# Reshaping a minibinder against a CENP-V/GFA domain protein

Our target was a bacterial CENP-V/GFA domain-containing protein, possibly a single domain of it.

Target sequence: MTMLEGGCACGHVRYRLAAKPMFVHCCHCRECQRQTGSAFVVNGLIESDRVDRLAGETEAVPVPGESGTPQIIHRCRLCKVALWSHYGGRRRLSFVRVGTLDEPAALPPDVHIYTRSRLPWVALPASVPAFEAYYNSKDLWPAESLERRKAIFG

The site combined loops, strands and helices, with aromatic side chains set among charged ones. Facing it was a three-helix minibinder of 63 residues.

Starting binder: QELTPEERREFMKRLMKLYKAAKKKGNKEAMEMAMEFARRLMEGDLDAEELYEMLDQLDMVLR

This is the structural model for those sequences.
Amino acid sequence: MTMLEGGCACGHVRYRLAAKPMFVHCCHCRECQRQTGSAFVVNGLIESDRVDRLAGETEAVPVPGESGTPQIIHRCRLCKVALWSHYGGRRRLSFVRVGTLDEPAALPPDVHIYTRSRLPWVALPASVPAFEAYYNSKDLWPAESLERRKAIFG
Amino acid sequence: QELTPEERREFMKRLMKLYKAAKKKGNKEAMEMAMEFARRLMEGDLDAEELYEMLDQLDMVLR
Repeated sequence: MTMLEGGCACGHVRYRLAAKPMFVHCCHCRECQRQTGSAFVVNGLIESDRVDRLAGETEAVPVPGESGTPQIIHRCRLCKVALWSHYGGRRRLSFVRVGTLDEPAALPPDVHIYTRSRLPWVALPASVPAFEAYYNSKDLWPAESLERRKAIFG
Repeated sequence: QELTPEERREFMKRLMKLYKAAKKKGNKEAMEMAMEFARRLMEGDLDAEELYEMLDQLDMVLR
């Protein structure tokens, strides 16, 4: 089984995923576009204790919202590249930015979400489920992944 | 993991707060999402983890 490693742009932060993510999102929402300056963000959803920091330091940057519980983006302390996020104060679940992996092609999206704001020059593969907004995870996630998520919240 | 009556009430309060924020901003998409999430909550076909995911997504749309 191939070990998945990644890091920031300057080499300061290095990390390793100790397991395959539970599920991989490609999010086309406007906020993801603004946060990255790109057409979408690809996140691997994984237990935080399976993201092994091998080197370097991140800083936790809060992004406020209407819910009162900010998104926390972990960025390289030096080059500021965003590596993973937490939402809703749930620090045990990490949204790892697949583009920061050494081999990002290893983690293709399992689903495309918020395609209602998809940029018109971005084609979606027909073989991957796509939703204008969000989806029901119990309909798409493998049973093993659902058990993993339950374990970190139960 | 089933929701207790108190948890259901708490999630509904959170959805109403986000609906009001969406209405204040004129964000029709966020208003529609909040209504759909409230309907699903009343139907009882969601667990707490799914509801937290829905709240995260709604908050992102409102930013």

The binder's third helix made most of the contacts, lying against target Y87, Y114, Y134 and F153 and pairing its acids with target R90, K138 and R149. Every structure and outcome here was computed, and none was checked by experiment. Each step made one or more swaps in the baseline, the best design up to that point; swaps always refer to binder residues.

## 1. Y52A

The Y52A variant was predicted to bind less favorably than the baseline. This third-helix tyrosine had rested against target R90, a contact alanine was probably too short to keep. The variant could not be placed reliably, and the swap was dropped.

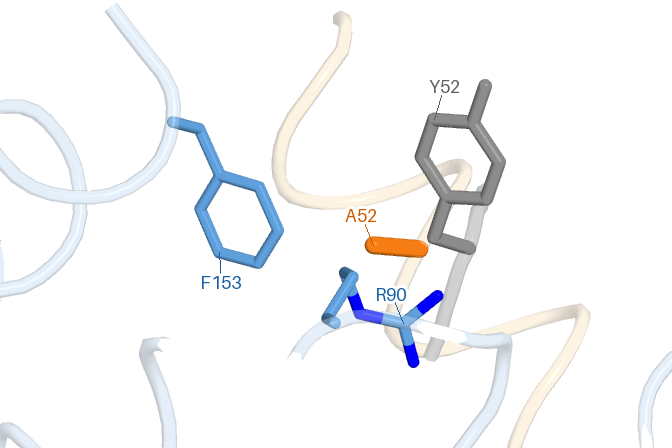
Y52A near target R90 and F153, with the old side chain gray, the new one orange and target residues blue. Here and below, any dashes link polar atoms that lie close in one sampled model; some don't hold up in repeat predictions, and the text doesn't count them.

## 2. Q1P+E50R

With Q1P+E50R installed, the design was predicted to be a far inferior binder, so the baseline stood. Binder Q1 had only grazed the target, while binder E50 had formed a salt bridge with target K138. Arginine might have repelled that lysine, but there was no dependable structure to confirm it.

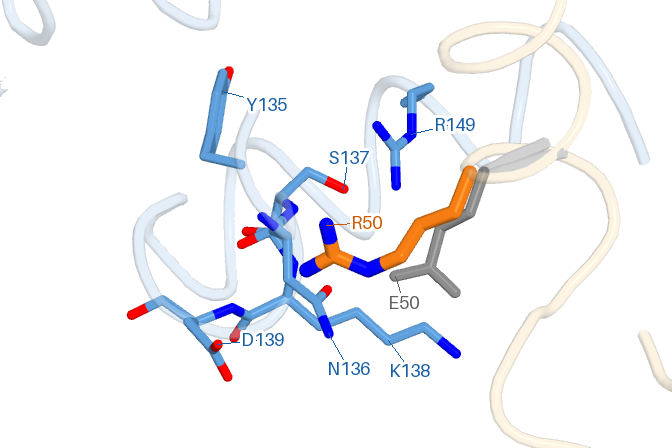
E50R, laid onto the earlier design's pose, near target N136, K138 and R149.

## 3. A21K+Y52E

A21K+Y52E shifted predicted binding unfavorably and was discarded. In the binder's first helix, A21 had sat against target E66, while binder Y52 had touched target R90. Lost packing at either spot could have mattered, though the variant's placement was uncertain.

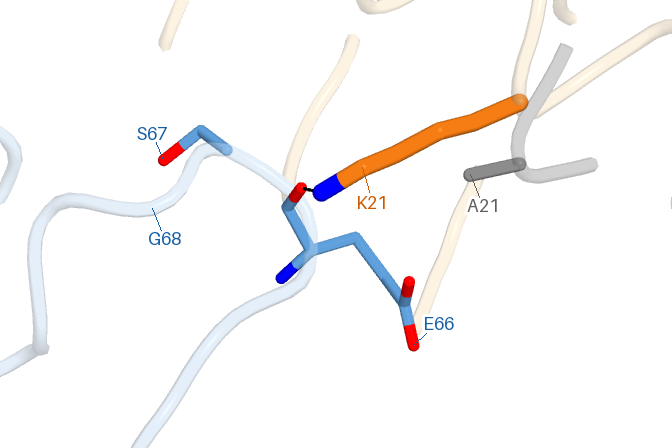
A21K beside target E66, S67 and G68.

## 4. M33E+E50N+Q57M

Under M33E+E50N+Q57M, computed affinity moved upward, giving us a new baseline. In the second helix, binder M33 had hardly reached target Y114; glutamate hydrogen-bonded to it and paired with target R116. Binder N50 gave up the salt bridge to target K138, but its amide suited hydrogen bonds to the target backbone at Y135 and S137. Binder M57 added target Y87 to its packing against Y114 and Y134, a natural setting for a flexible, nonpolar side chain. Any of the three could have contributed.

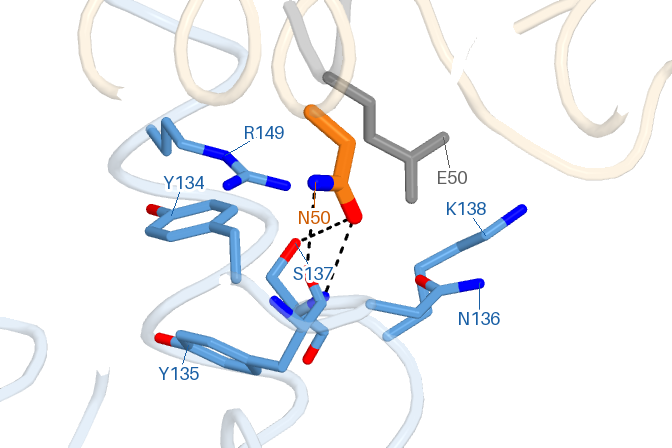
E50N beside target Y135, N136, S137 and K138.

## 5. E29R+E53W

Once the binder acquired E29R+E53W, the complex was expected to be far less stable, and neither swap was kept. Binder E29 had paired with target R116, and binder E53 with target R149 while hydrogen-bonding to Y134. No trustworthy arrangement emerged, but charge repulsion and tryptophan's bulk were plausible causes.

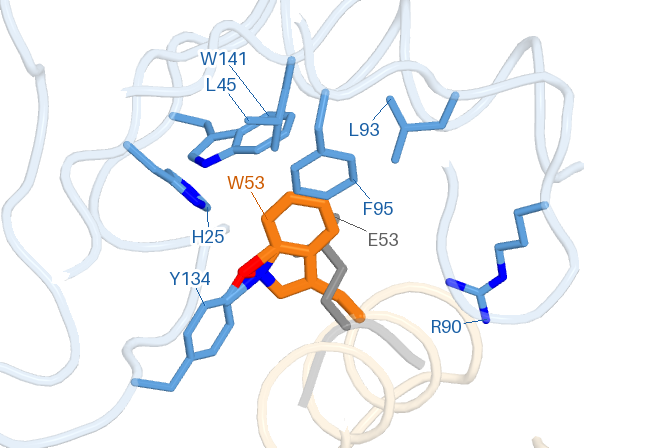
E53W with target R90, L93, F95 and Y134.

## 6. Y52M

In simulations, the Y52M variant was predicted to bind about as favorably as the baseline, which stayed. By now the tyrosine leaned on target F153, whereas methionine lay against target R90. One contact apparently made up for the other.

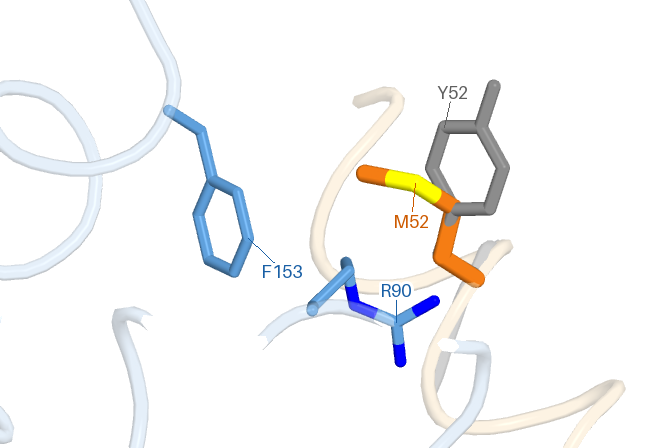
Y52M near target R90 and F153.

## 7. E33Q+E49R+R63K

With E33Q+E49R+R63K, the design proved a much poorer binder in the prediction and was set aside. The swaps neutralized the partner of target R116, put a positive charge beside target R149, and replaced the terminal arginine that had engaged target E31 and the P64 backbone. Without a reliable structure, we could not weigh these against each other.

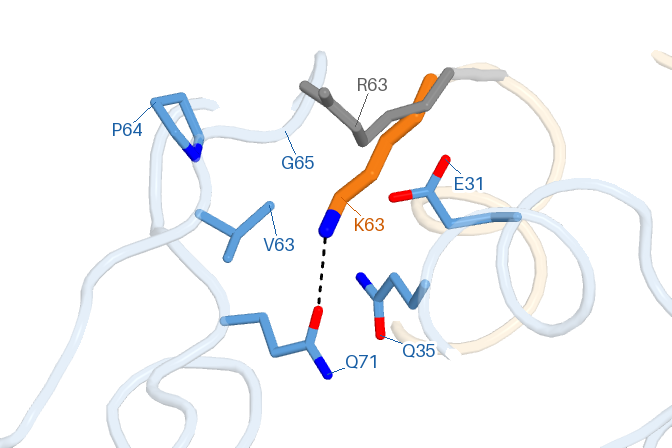
R63K near target E31, V63, P64 and Q71.

## 8. E29V+D56S

E29V+D56S shifted modelled binding sharply for the worse, leaving the baseline in place. Binder V29 still touched target R116, and binder S56 still touched target Y87, but the salt bridges to target R116 and R90 were gone. Binder N50 also lost its bond to target Y135. Packing alone seemed unable to cover these combined losses.

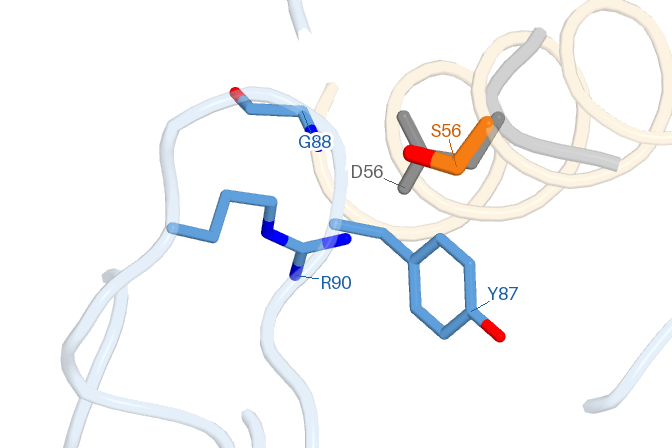
D56S beside target Y87, G88 and R90.

## 9. E33G+M57I

Under E33G+M57I, predicted affinity fell, and the pair was dropped. Glycine surrendered the hydrogen bond to target Y114 and the salt bridge to R116. The branched isoleucine reached target I113 but lost Y87. Binder E32 picked up target R116, apparently without compensating fully.

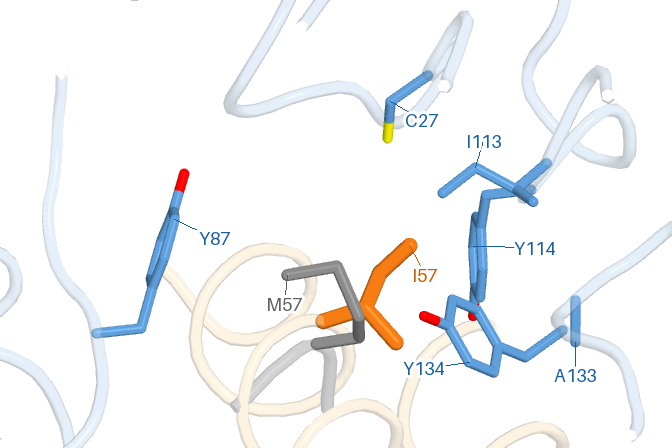
M57I among target Y87, I113, Y114 and Y134.

## 10. Y52A

When the current baseline acquired Y52A, the computed complex became more stable, and the swap was kept. Alanine touched target F153 just as tyrosine had, so the contacts did not explain the gain. Notice that this same swap had hurt in step 1. There the tyrosine lay against target R90; here it perhaps had less to lose.

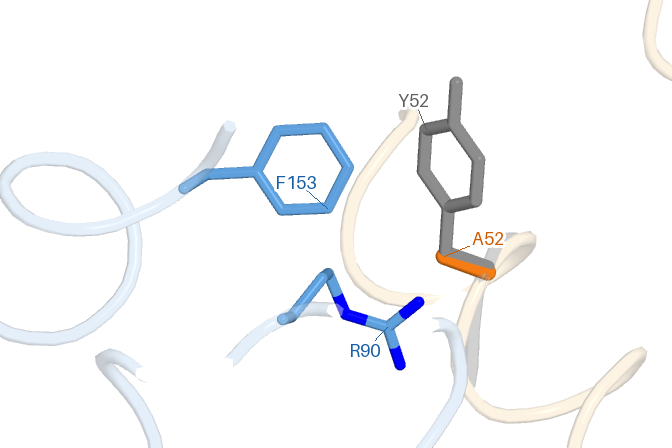
Y52A beside target R90 and F153.

## 11. D47W+R63Y

With D47W+R63Y installed, the binder was predicted to be far weaker, and the baseline held. Binder loop residue D47 had paired with target R149, while binder R63 had hydrogen-bonded to target Q71 and the backbone of V63 and P64. Aromatic rings probably could not reproduce those polar links, although the new geometry remained unresolved.

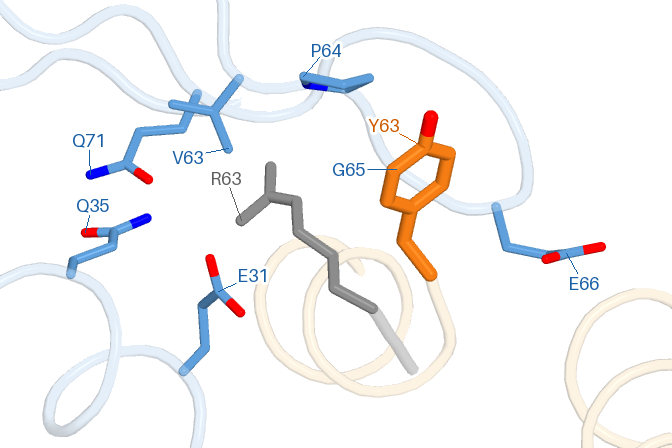
R63Y near target E31, V63, P64 and Q71.

## 12. E29A+E32K

E29A+E32K shifted predicted binding favorably, and both second-helix swaps were carried forward. Binder A29 traded a salt bridge for simple packing against target R116, and binder K32 found no lasting partner. Elsewhere, binder D59 gained a bond to the target's G68 backbone, and binder M60 reached target V63, so the benefit may have been indirect. In hindsight, D56S became the likelier culprit in step 8.

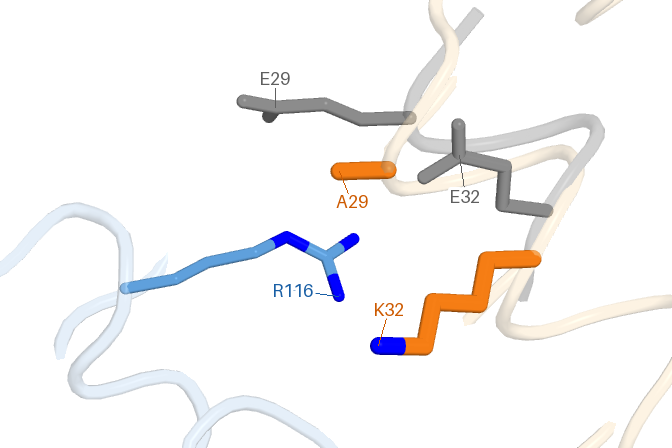
E29A+E32K near target R116.

## 13. D47E+E53D

Under D47E+E53D, modelled affinity moved downward, so neither swap stayed. Both preserved charge but changed reach. The longer binder E47 switched from target R149 to K138, while the shorter binder D53 kept target R149 but lost the hydrogen bond to Y134. Binder R14 also came close to the like-charged target R90.

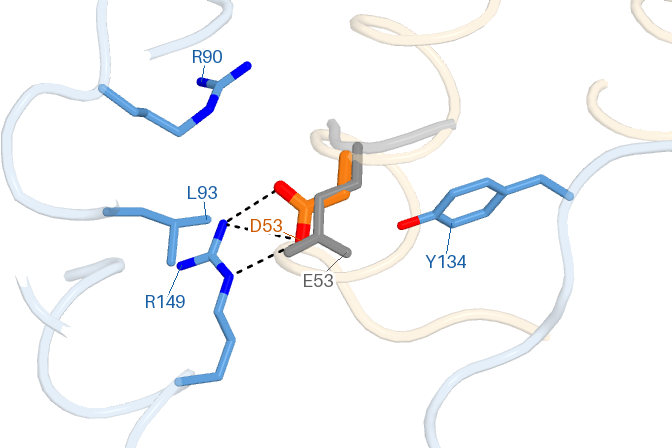
E53D among target R90, L93, Y134 and R149.

## 14. F37I+R40A

With F37I+R40A, the complex was expected to be more stable, and this became the baseline. Neither new second-helix residue held a steady contact, and binder R40 had merely brushed target Y135 and N136. Binder D45, however, gained a backbone hydrogen bond with target K138. Smaller side chains may have let that loop settle closer.

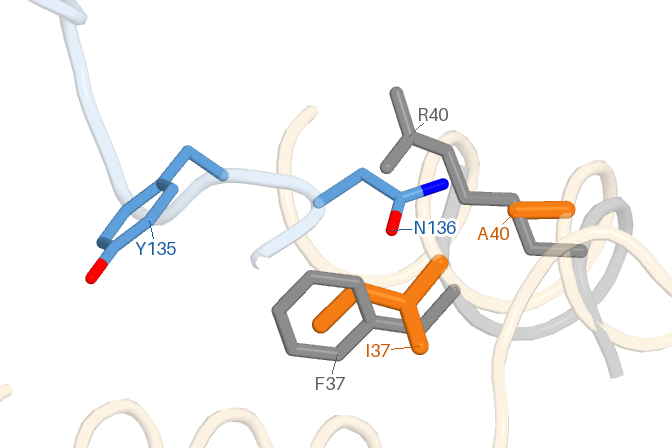
F37I+R40A near target Y135 and N136.

## 15. A48Y+E53D+M60H

In simulations, the A48Y+E53D+M60H variant was predicted to bind less favorably than the baseline and was discarded. Binder Y48 touched target F153 as alanine had, and binder D53 again lost the bond to target Y134. Binder H60 gained target C32 but let go of V63 and Q71, suggesting that a polar ring fitted there less well than methionine.

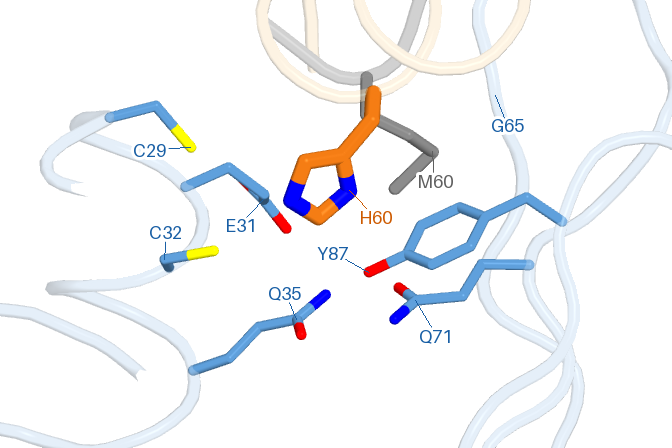
M60H among target E31, C32, Q71 and Y87.

## 16. E53D

With E53D alone, the design was predicted to be a roughly equivalent binder, and the baseline kept glutamate. Aspartate retained the salt bridge to target R149 without the hydrogen bond to Y134. That bond therefore looked dispensable, and the losses in steps 13 and 15 probably involved the accompanying swaps.

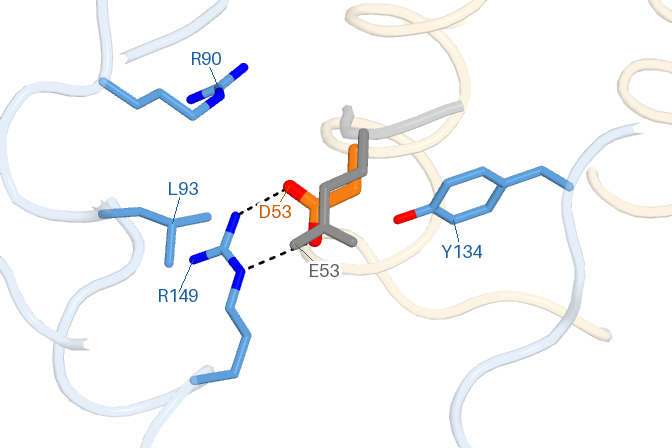
E53D beside target R90, Y134 and R149.

## 17. A48E

A48E left computed binding about where it was and was not adopted. Both side chains, near the start of the third helix, rested on target F153. The added charge found no partner, which may explain the indifference.

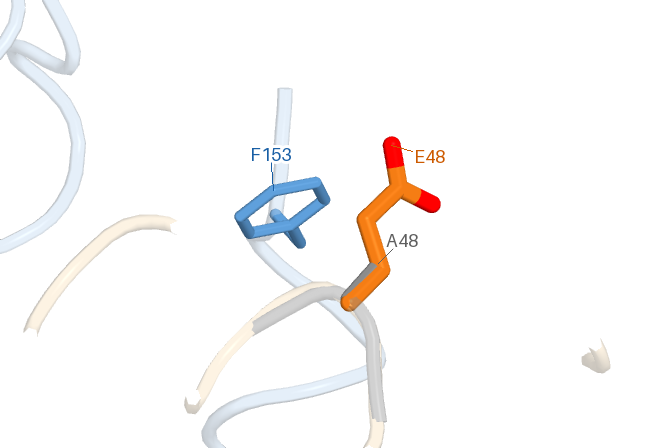
A48E beside target F153.

## What this target wanted from a binder

The best design came from step 14 and was predicted to bind far better than the start. It carried E29A+E32K+M33E+F37I+R40A+E50N+Y52A+Q57M.

Final binder: QELTPEERREFMKRLMKLYKAAKKKGNKAAMKEAMEIARALMEGDLDAENLAEMLDMLDMVLR

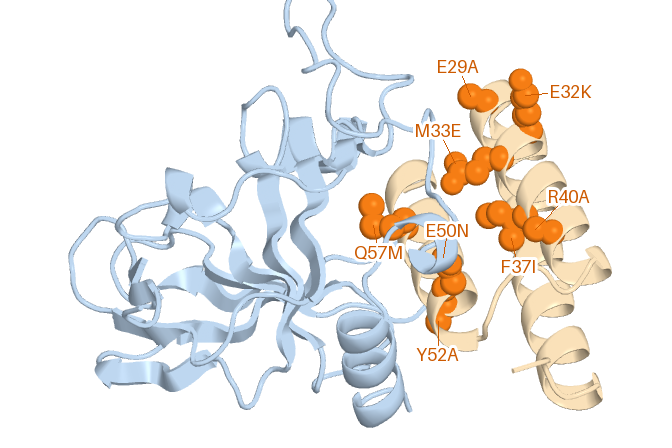
The final complex, with the target pale blue, the binder pale orange and side chains that differ from the start as orange spheres.

The predictions favored a third helix that combined acids with flexible nonpolar side chains. Binder D56 faced target R90, and either acid at binder position 53 served target R149. Binder M57 lay among the target's tyrosines, with binder M60 against target V63 and Y87.

Polar contacts surrounded that core: binder E33 with target Y114 and R116, binder D47 with target R149, binder N50 with target Y135 and S137, binder D59 with target E66 and S67, and binder R63 with target E31. Alanine suited binder positions 29 and 40, and suited 52 once its surroundings had changed.

The predictions disfavored variants that placed arginine at binder positions 29, 49 or 50, near the target's positive charges, put aromatic rings at 47, 53 or 63, or removed the acid at 56. Those swaps all came in combinations, so each individual warning remained an inference.